# Mutating a nanobody against a CGNR zinc finger protein

The target was a zinc finger CGNR domain-containing protein from Pseudonocardiaceae.

Target sequence: MPEPLPVELMNTVRPDGDVLDDAWLHAADLPGPVDLGQLRDLRRALRRLAADATEDPRAPVDPMSRPAALAVLNVLAEQAQARLIWPDGGPPERTLHGPAAGVIATMGLELLAGAERRRLRACLAPNCVLYFVKEHTRREWCSPSCGNRARVARHYQRHRQD

Starting nanobody, numbered sequentially along the chain: DVQLVESGGGLVQPGGSLRLSCAASGFISSIEAMGWFRQAPGKEREFIGSIKVRKGDIFYAVSEKGRFTISRDNSKNTLYLQMNSLRPEDTAVYYCAANAREYGLWDRYWGQGTLVTVSS

The predicted pose of the binder on its target:
Amino acid sequence: MPEPLPVELMNTVRPDGDVLDDAWLHAADLPGPVDLGQLRDLRRALRRLAADATEDPRAPVDPMSRPAALAVLNVLAEQAQARLIWPDGGPPERTLHGPAAGVIATMGLELLAGAERRRLRACLAPNCVLYFVKEHTRREWCSPSCGNRARVARHYQRHRQD
Amino acid sequence: DVQLVESGGGLVQPGGSLRLSCAASGFISSIEAMGWFRQAPGKEREFIGSIKVRKGDIFYAVSEKGRFTISRDNSKNTLYLQMNSLRPEDTAVYYCAANAREYGLWDRYWGQGTLVTVSS
Repeated sequence: MPEPLPVELMNTVRPDGDVLDDAWLHAADLPGPVDLGQLRDLRRALRRLAADATEDPRAPVDPMSRPAALAVLNVLAEQAQARLIWPDGGPPERTLHGPAAGVIATMGLELLAGAERRRLRACLAPNCVLYFVKEHTRREWCSPSCGNRARVARHYQRHRQD
Repeated sequence: DVQLVESGGGLVQPGGSLRLSCAASGFISSIEAMGWFRQAPGKEREFIGSIKVRKGDIFYAVSEKGRFTISRDNSKNTLYLQMNSLRPEDTAVYYCAANAREYGLWDRYWGQGTLVTVSS
């Protein structure tokens, strides 16, 4: 049900304020050491790349170039290490270890480089700034709150045009 | 949707105690976490602590030094903040917040805030 962690991080930018805070960090239960400055840099880079990946029609809010965003993503991703663990009686698993920003950067890199990129969407509800991964459902919005705003806006517009 | 209503704010002398309440209503089952924030005049909003509703894990901001205690009454869907040994710098509007998720991304809901004034 939750979005992938790099998308959850991108969506700490909200229309009504920045929610990348201690409450979010606690709820996200991030692995490894946390550096808020690195998480903010990563969020900025991920949002810049997501705008390109989704052909986001919303007004750009950050002048960061694509090359600069790629540099930030790749430098941070290098801080994480992949390890193979092999539990008794189970299949082997790849795990990521390192600072939280490095782990999330690697997950973001995999999202953008892989098939899931095609399912990434900008949420076009009125005043929304969020992204989401569109699953097999007919999901149009990042959340029920955004869906309700869109329905209300369409209803109001129809009645004004009468 | 989720509605939050704080109560229990008021004037208290330094060294005193106060208990704030936050009653949640609406789509309660969608709430994943609840927490307290405060905003002193001219300052940015500051996180105090939170509780994960289902697991009951409680987390306090690093700056918190044990004077404040968060608890929740699941039967009444009410979050509490017990504040002890209050100081003038604790003067702020205290806000309850809830992170609620039906699907996709969680939405953060805020109460109206309750004023706490610590003064002689």

All structures and outcomes described here were computed, not measured by experiment.

## Round 1: W106R

Trp106, in the binder's CDR3, lay against the target's Arg14, Val19 and Trp24 and hydrogen-bonded to Arg14 through its backbone. The W106R variant's predicted grip on the target was looser than before.

The variant could not be placed reliably, so its contacts were unknown. Losing the large aromatic ring may have cost packing that arginine could not replace in this loop. The starting design remained the reference, meaning the best design so far.

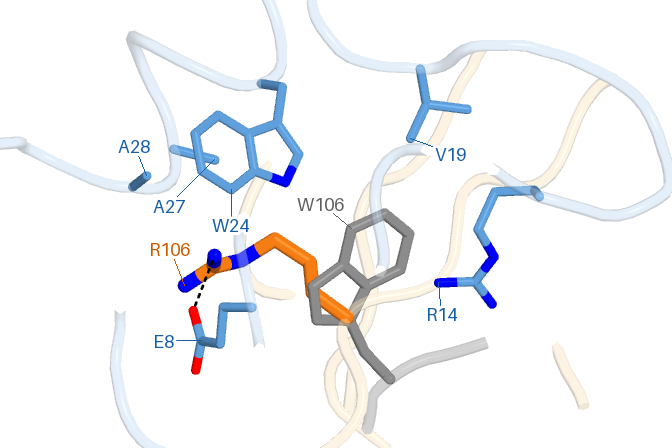
W106R, with the old side chain in gray, the new one in orange, and target residues including Arg14, Val19 and Trp24 in blue. In every panel, a dashed line is a polar contact in that particular model; the text goes by what most predictions agree on, which may be fewer bonds.

## Round 2: R108S

Arg108 of CDR3 formed a salt bridge with target Asp21 and leaned on Val19. Under R108S, computed affinity for the target went down sharply.

No dependable binding pose emerged. Serine is short and uncharged, so it probably supplied neither the charge pairing nor the reach of arginine.

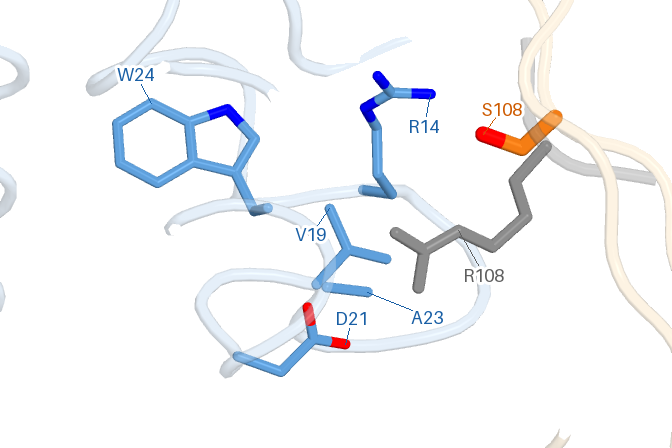
R108S overlaid on the reference pose, near target Val19 and Asp21.

## Round 3: E102S+G104F+W106Y

In CDR3, Glu102 rested on target Pro144, Gly104 grazed the target's N-terminus, Arg139 and Cys142, and Trp106 met Arg14, Val19 and Trp24. After E102S+G104F+W106Y, the binder was predicted to hold the target far more loosely than the reference did.

Its position on the target was uncertain. A smaller ring at 106 or new bulk at 104 could have contributed, but the mutations could not be judged separately.

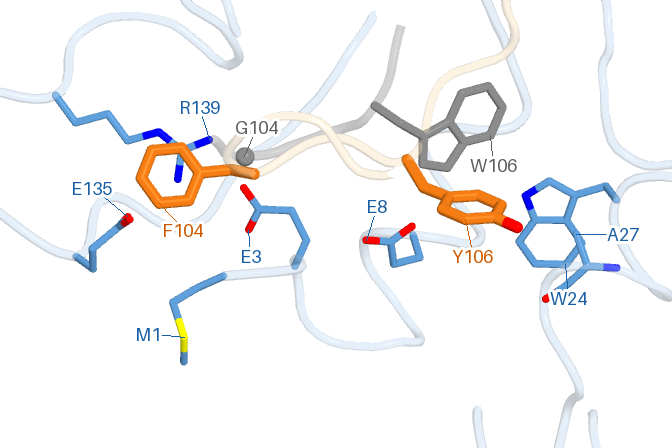
W106Y and G104F, with target Glu3, Glu8, Trp24 and Glu135.

## Round 4: I58T+E102Y+W106D

Ile58 of CDR2 only brushed target His26, while CDR3's Glu102 touched Pro144 and Trp106 covered the patch around Val19. I58T+E102Y+W106D, when placed in the reference, shifted modelled binding very unfavorably.

There was no trustworthy pose to inspect. Aspartate at 106 would remove aromatic packing and might bring a negative charge near target Glu8, although the other mutations may also have mattered.

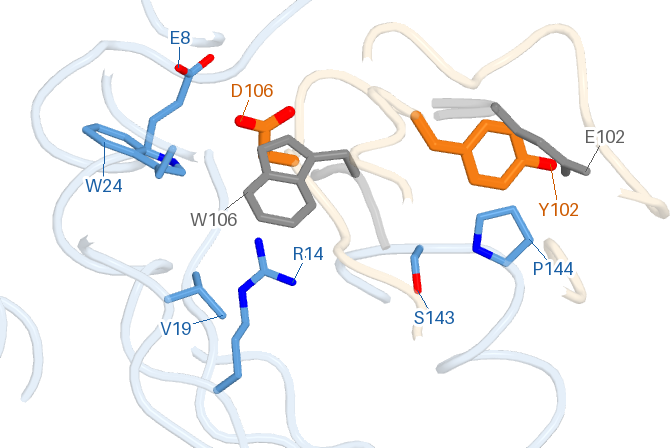
W106D and E102Y, with target Glu8, Arg14, Trp24 and Pro144.

## Round 5: S50A+D57E+D107E

In CDR2, Ser50 hydrogen-bonded to target His26, which Asp57 touched lightly. Asp107 of CDR3 skimmed target Arg14, Ser143 and Ser145. The thing to know about S50A+D57E+D107E is that it greatly weakened the predicted interaction.

The substitutions were chemically mild, yet the variant had no well-defined placement. Removing the Ser50 hydroxyl was one plausible cause, and a poorer fit of the longer acidic side chains was another. The starting design was still the reference.

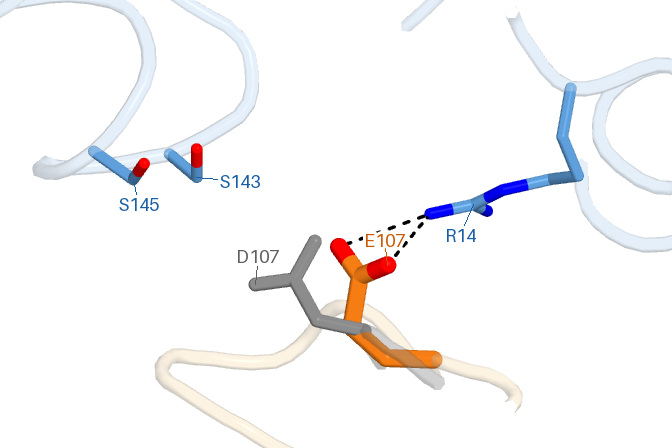
D107E beside target Arg14, Ser143 and Ser145.

## Round 6: E102D+Y103G+G104R

Along CDR3, Glu102 contacted target Pro144, Tyr103 lay over Ser143 and Pro144, and Gly104 made only glancing contacts. With E102D+Y103G+G104R, the binder was expected to bind the target more readily, and this variant became the reference.

Arg104 extended along target Met1, Pro2 and Glu3, formed salt bridges with Glu3 and Glu135, and shared a backbone hydrogen bond with Glu3. It also sat close to the like charge of target Arg139. Asp102 stayed on Pro144, while Gly103 merely grazed Met1. Nearby, binder Asp107 gained a salt bridge with target Arg14, and binder Leu105 picked up Ser143 but lost its Asn11 contact and its backbone bond to Cys142.

Pairing arginine with the target's glutamates probably outweighed the lost tyrosine packing, and glycine may have let the loop adjust. This round alone could not divide the credit.

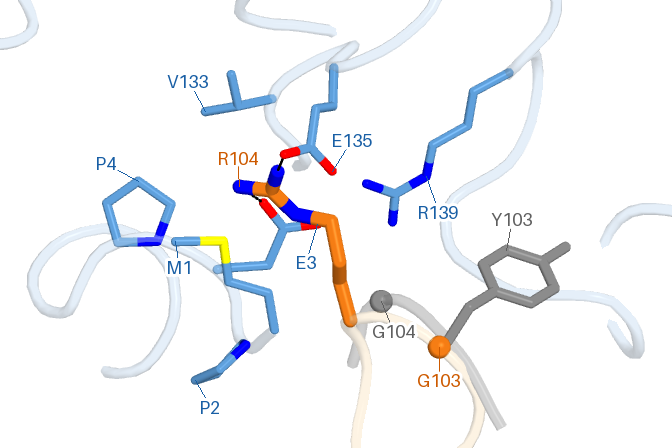
G104R and Y103G, with target Met1, Pro2, Glu3, Glu135 and Arg139.

## Round 7: W106R

In the new reference, Trp106 retained its contacts with target Arg14, Val19 and Trp24 and also hydrogen-bonded to Glu8. The W106R variant's modelled grip was tighter than before, and the mutation was carried forward.

Arg106 formed a salt bridge with Glu8, kept the backbone bond to Arg14, lay against target Ala27 and Ala28, and hydrogen-bonded to the Ala27 backbone. Binder Asp102 also settled against target Ser143, hydrogen-bonding to it and to the Ser145 backbone.

The same mutation had been unfavorable in round 1. The changes at 102 to 104 may have positioned the loop so that arginine could make use of Glu8. A mutation rejected in one background can therefore be worth retesting once its neighbors change.

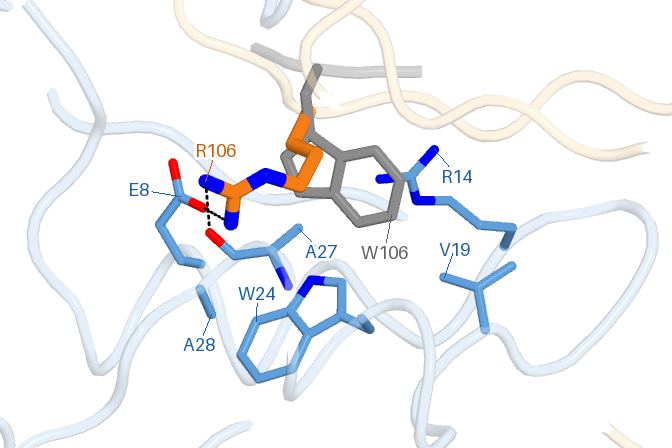
W106R among target Glu8, Arg14, Trp24, Ala27 and Ala28.

## Round 8: R101S+L105V+R108S

Within CDR3, Arg101 paired with target Glu8, Leu105 nestled against Leu130 and Ser143, and Arg108 engaged Asp21 and Val19. Under R101S+L105V+R108S, predicted affinity fell steeply.

The complex could not be modelled with confidence. Removing positive charges that faced target acids was the likely problem, consistent with R108S in round 2, but the effects of R101S and L105V were not isolated.

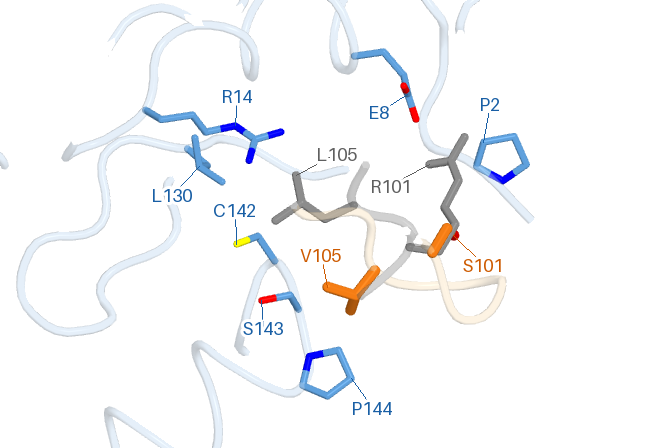
L105V and R101S overlaid on the reference pose, with target Glu8, Leu130 and Ser143.

## Round 9: R106Y

Arg106 of CDR3 linked target Glu8, Arg14, Ala27 and Ala28. After R106Y, the binder was computed to hold on much more loosely than the reference did.

Tyr106 preserved the backbone bond to Arg14 and touched target Trp24 and Ala27, but the Glu8 salt bridge and the hydrogen bond to Ala27 were gone. In this version of the loop, aromatic packing appeared to be a poor substitute for those polar contacts. Arg106 stayed.

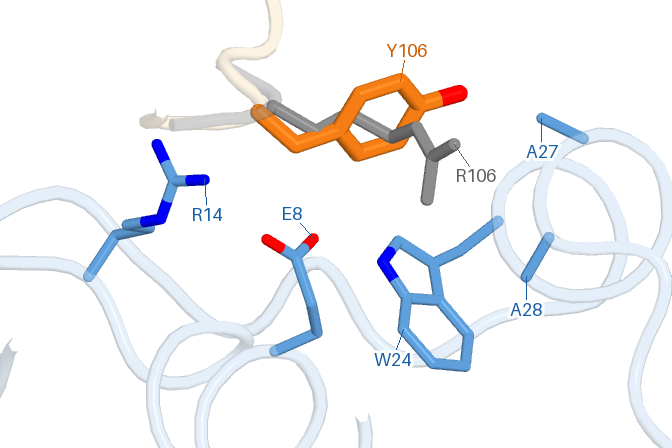
R106Y with target Glu8, Arg14, Trp24 and Ala27.

## Round 10: R104V+L105E+D107Y

In CDR3, Arg104 bridged target Glu3 and Glu135 and hydrogen-bonded to the backbones of Met1, Pro2 and Val133. Leu105 touched target Leu130 and Ser143, and Asp107 paired with Arg14. Placed in the reference, R104V+L105E+D107Y caused a large unfavorable shift in predicted binding.

The new contacts could not be assigned. The combination removed salt-bridging side chains and put a charge where leucine had met a hydrophobic partner, and any of these changes could have been costly.

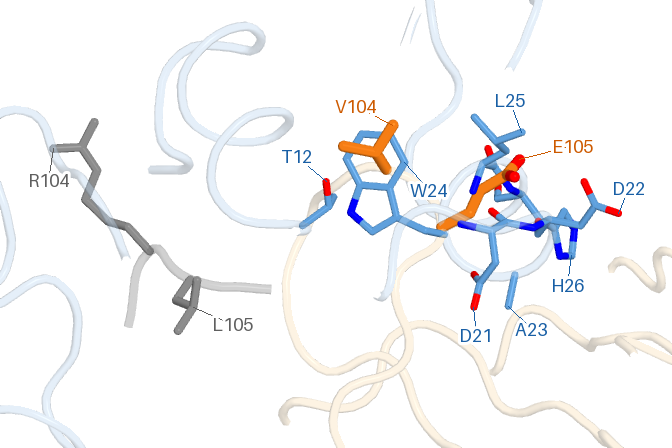
R104V and L105E overlaid on the reference pose, with target Thr12 and Asp21 through His26.

## Round 11: R104Y

Arg104 of CDR3 lay along the target's N-terminus, its charge matched by Glu3 and Glu135. On its own, R104Y greatly weakened the modelled interaction.

Tyr104 still contacted target Met1, Pro2, Glu3 and Glu135, touched Arg139, and hydrogen-bonded to Glu135. Binder Asp102 lost its bond to the Ser145 backbone. Because the packing largely survived, the missing salt bridges and hydrogen bonds to the target backbone were the likelier explanation.

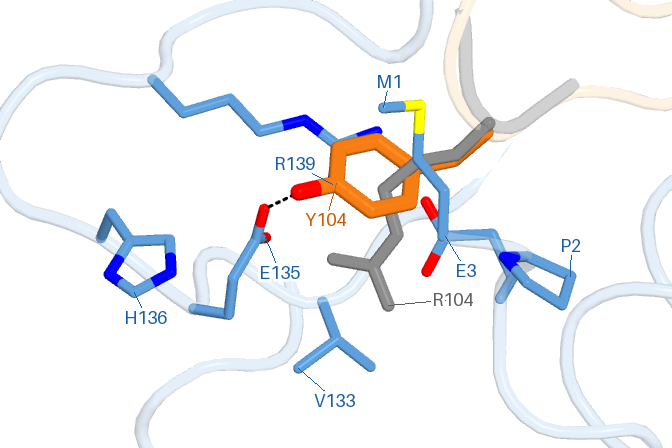
R104Y with target Met1, Pro2, Glu3, Glu135 and Arg139.

## Round 12: R104L

Arg104 offered the same site both a long aliphatic stem and a charged tip. With R104L, the binder was predicted to bind the target far less readily.

Leu104 touched target Met1, Glu3 and Arg139 without making polar bonds, and binder Arg106 lost its packing against Ala27. Hydrophobic contact alone seemed insufficient at this polar site.

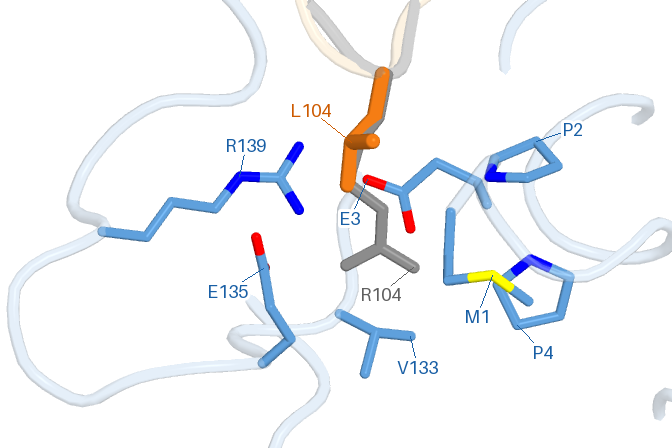
R104L with target Met1, Glu3, Glu135 and Arg139.

## Round 13: R104E

This mutation reversed the charge that binder Arg104 presented to target Glu3 and Glu135. The R104E variant's computed grip was much looser than before.

No reliable pose was found. Glutamate might have been attracted to target Arg139, but repulsion from the neighboring acids probably dominated. Together with the tyrosine and leucine results, this pointed to a need for positive charge, and Arg104 was retained.

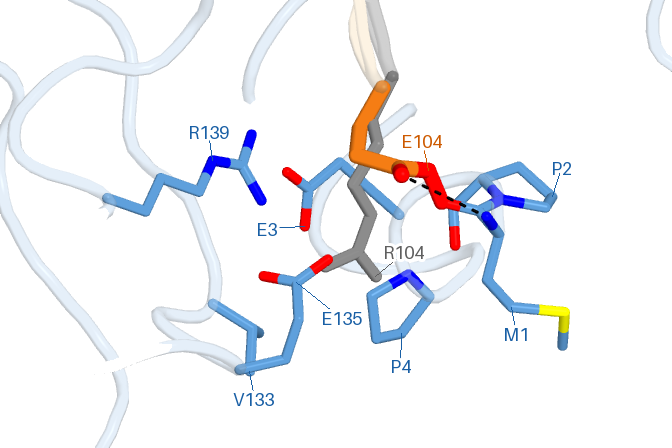
R104E with target Glu3, Glu135 and Arg139.

## Round 14: K52R

Lys52 of CDR2 rested against target His26, hydrogen-bonded to its backbone, and formed a salt bridge with Asp29. Under K52R, predicted affinity went up, and the variant became the reference.

Arg52 kept the salt bridge and the His26 packing, and now also packed against Asp29. The bond to the His26 backbone disappeared, as did those from binder Asp102 and Arg104 to the backbones of Ser145 and Val133, respectively. Arginine's broad, flat tip may have fitted Asp29 better, though the contacts did not clearly explain the gain.

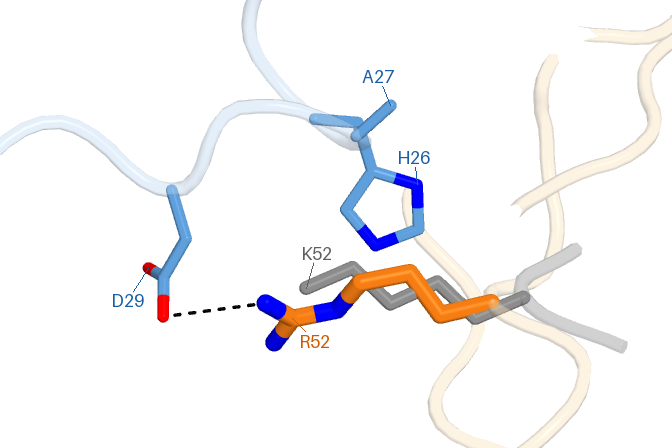
K52R beside target His26, Ala27 and Asp29.

## Round 15: R108I

Arg108 of CDR3 still leaned on target Val19 and paired with Asp21. After R108I, the binder was expected to hold the target more loosely than the reference did.

Ile108 made no consistent contact with the target, although binder Asp102 regained its bond to the Ser145 backbone. Like serine earlier, isoleucine probably lacked the length and charge to engage Asp21. The mutation was not kept.

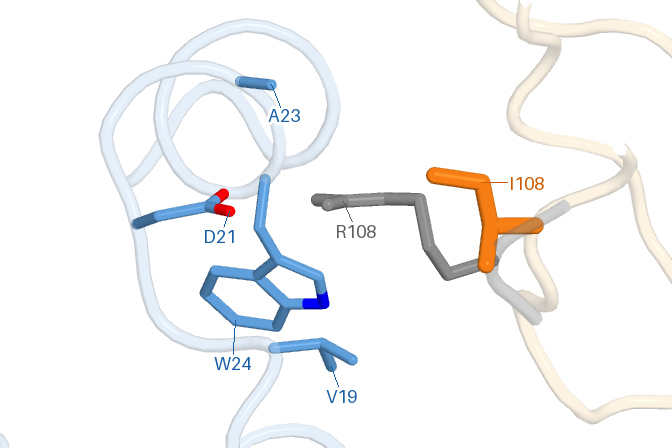
R108I with target Val19, Asp21, Ala23 and Trp24.

## The resulting design

The best design overall came from round 14 and carried K52R+E102D+Y103G+G104R+W106R. Its predicted binding was far better than that of the starting nanobody, and its interface was modelled with confidence.

Final sequence: DVQLVESGGGLVQPGGSLRLSCAASGFISSIEAMGWFRQAPGKEREFIGSIRVRKGDIFYAVSEKGRFTISRDNSKNTLYLQMNSLRPEDTAVYYCAANARDGRLRDRYWGQGTLVTVSS

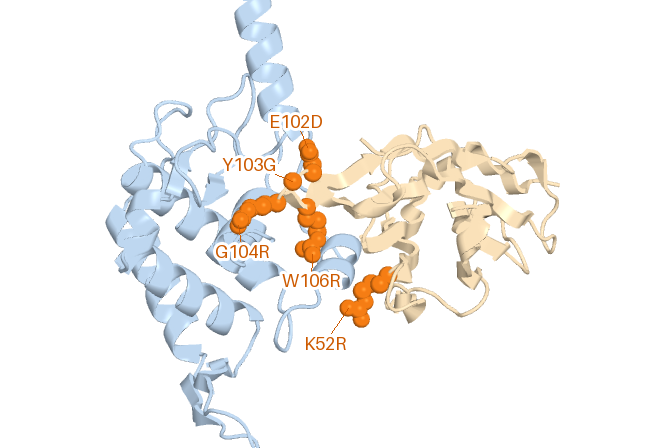
The whole final complex, with the target in pale blue, the binder in pale orange, and side chains that differ from the start as orange spheres.

## What this target wants from a binder

The predictions favored long, positively charged side chains reaching the target's acids, mainly from CDR3. Support was clearest for binder Arg104 near Glu3 and Glu135, Arg106 at Glu8, and Arg108 at Asp21, with Arg106 preferred only after positions 102 to 104 had become Asp, Gly and Arg. In CDR2, arginine at 52 was favored over lysine opposite Asp29.

Other parts of the modelled interface were not tested individually. Binder Arg101 paired with Glu8, Lys55 with Asp29, and Asp107 with Arg14. Short polar side chains supplied hydrogen bonds, from Ser50 and Asp57 to target His26 and from Asp102 to Ser143 and Ser145. Hydrophobic packing came from binder Leu105 against Leu130, and from framework Phe37 and Phe47 around Ala23.

The predictions argued against neutral or acidic replacements at 104, aromatic rings at 106 in the remodelled loop, and shorter, uncharged residues at 108. At these positions, packing without the matching charge appeared not to be enough.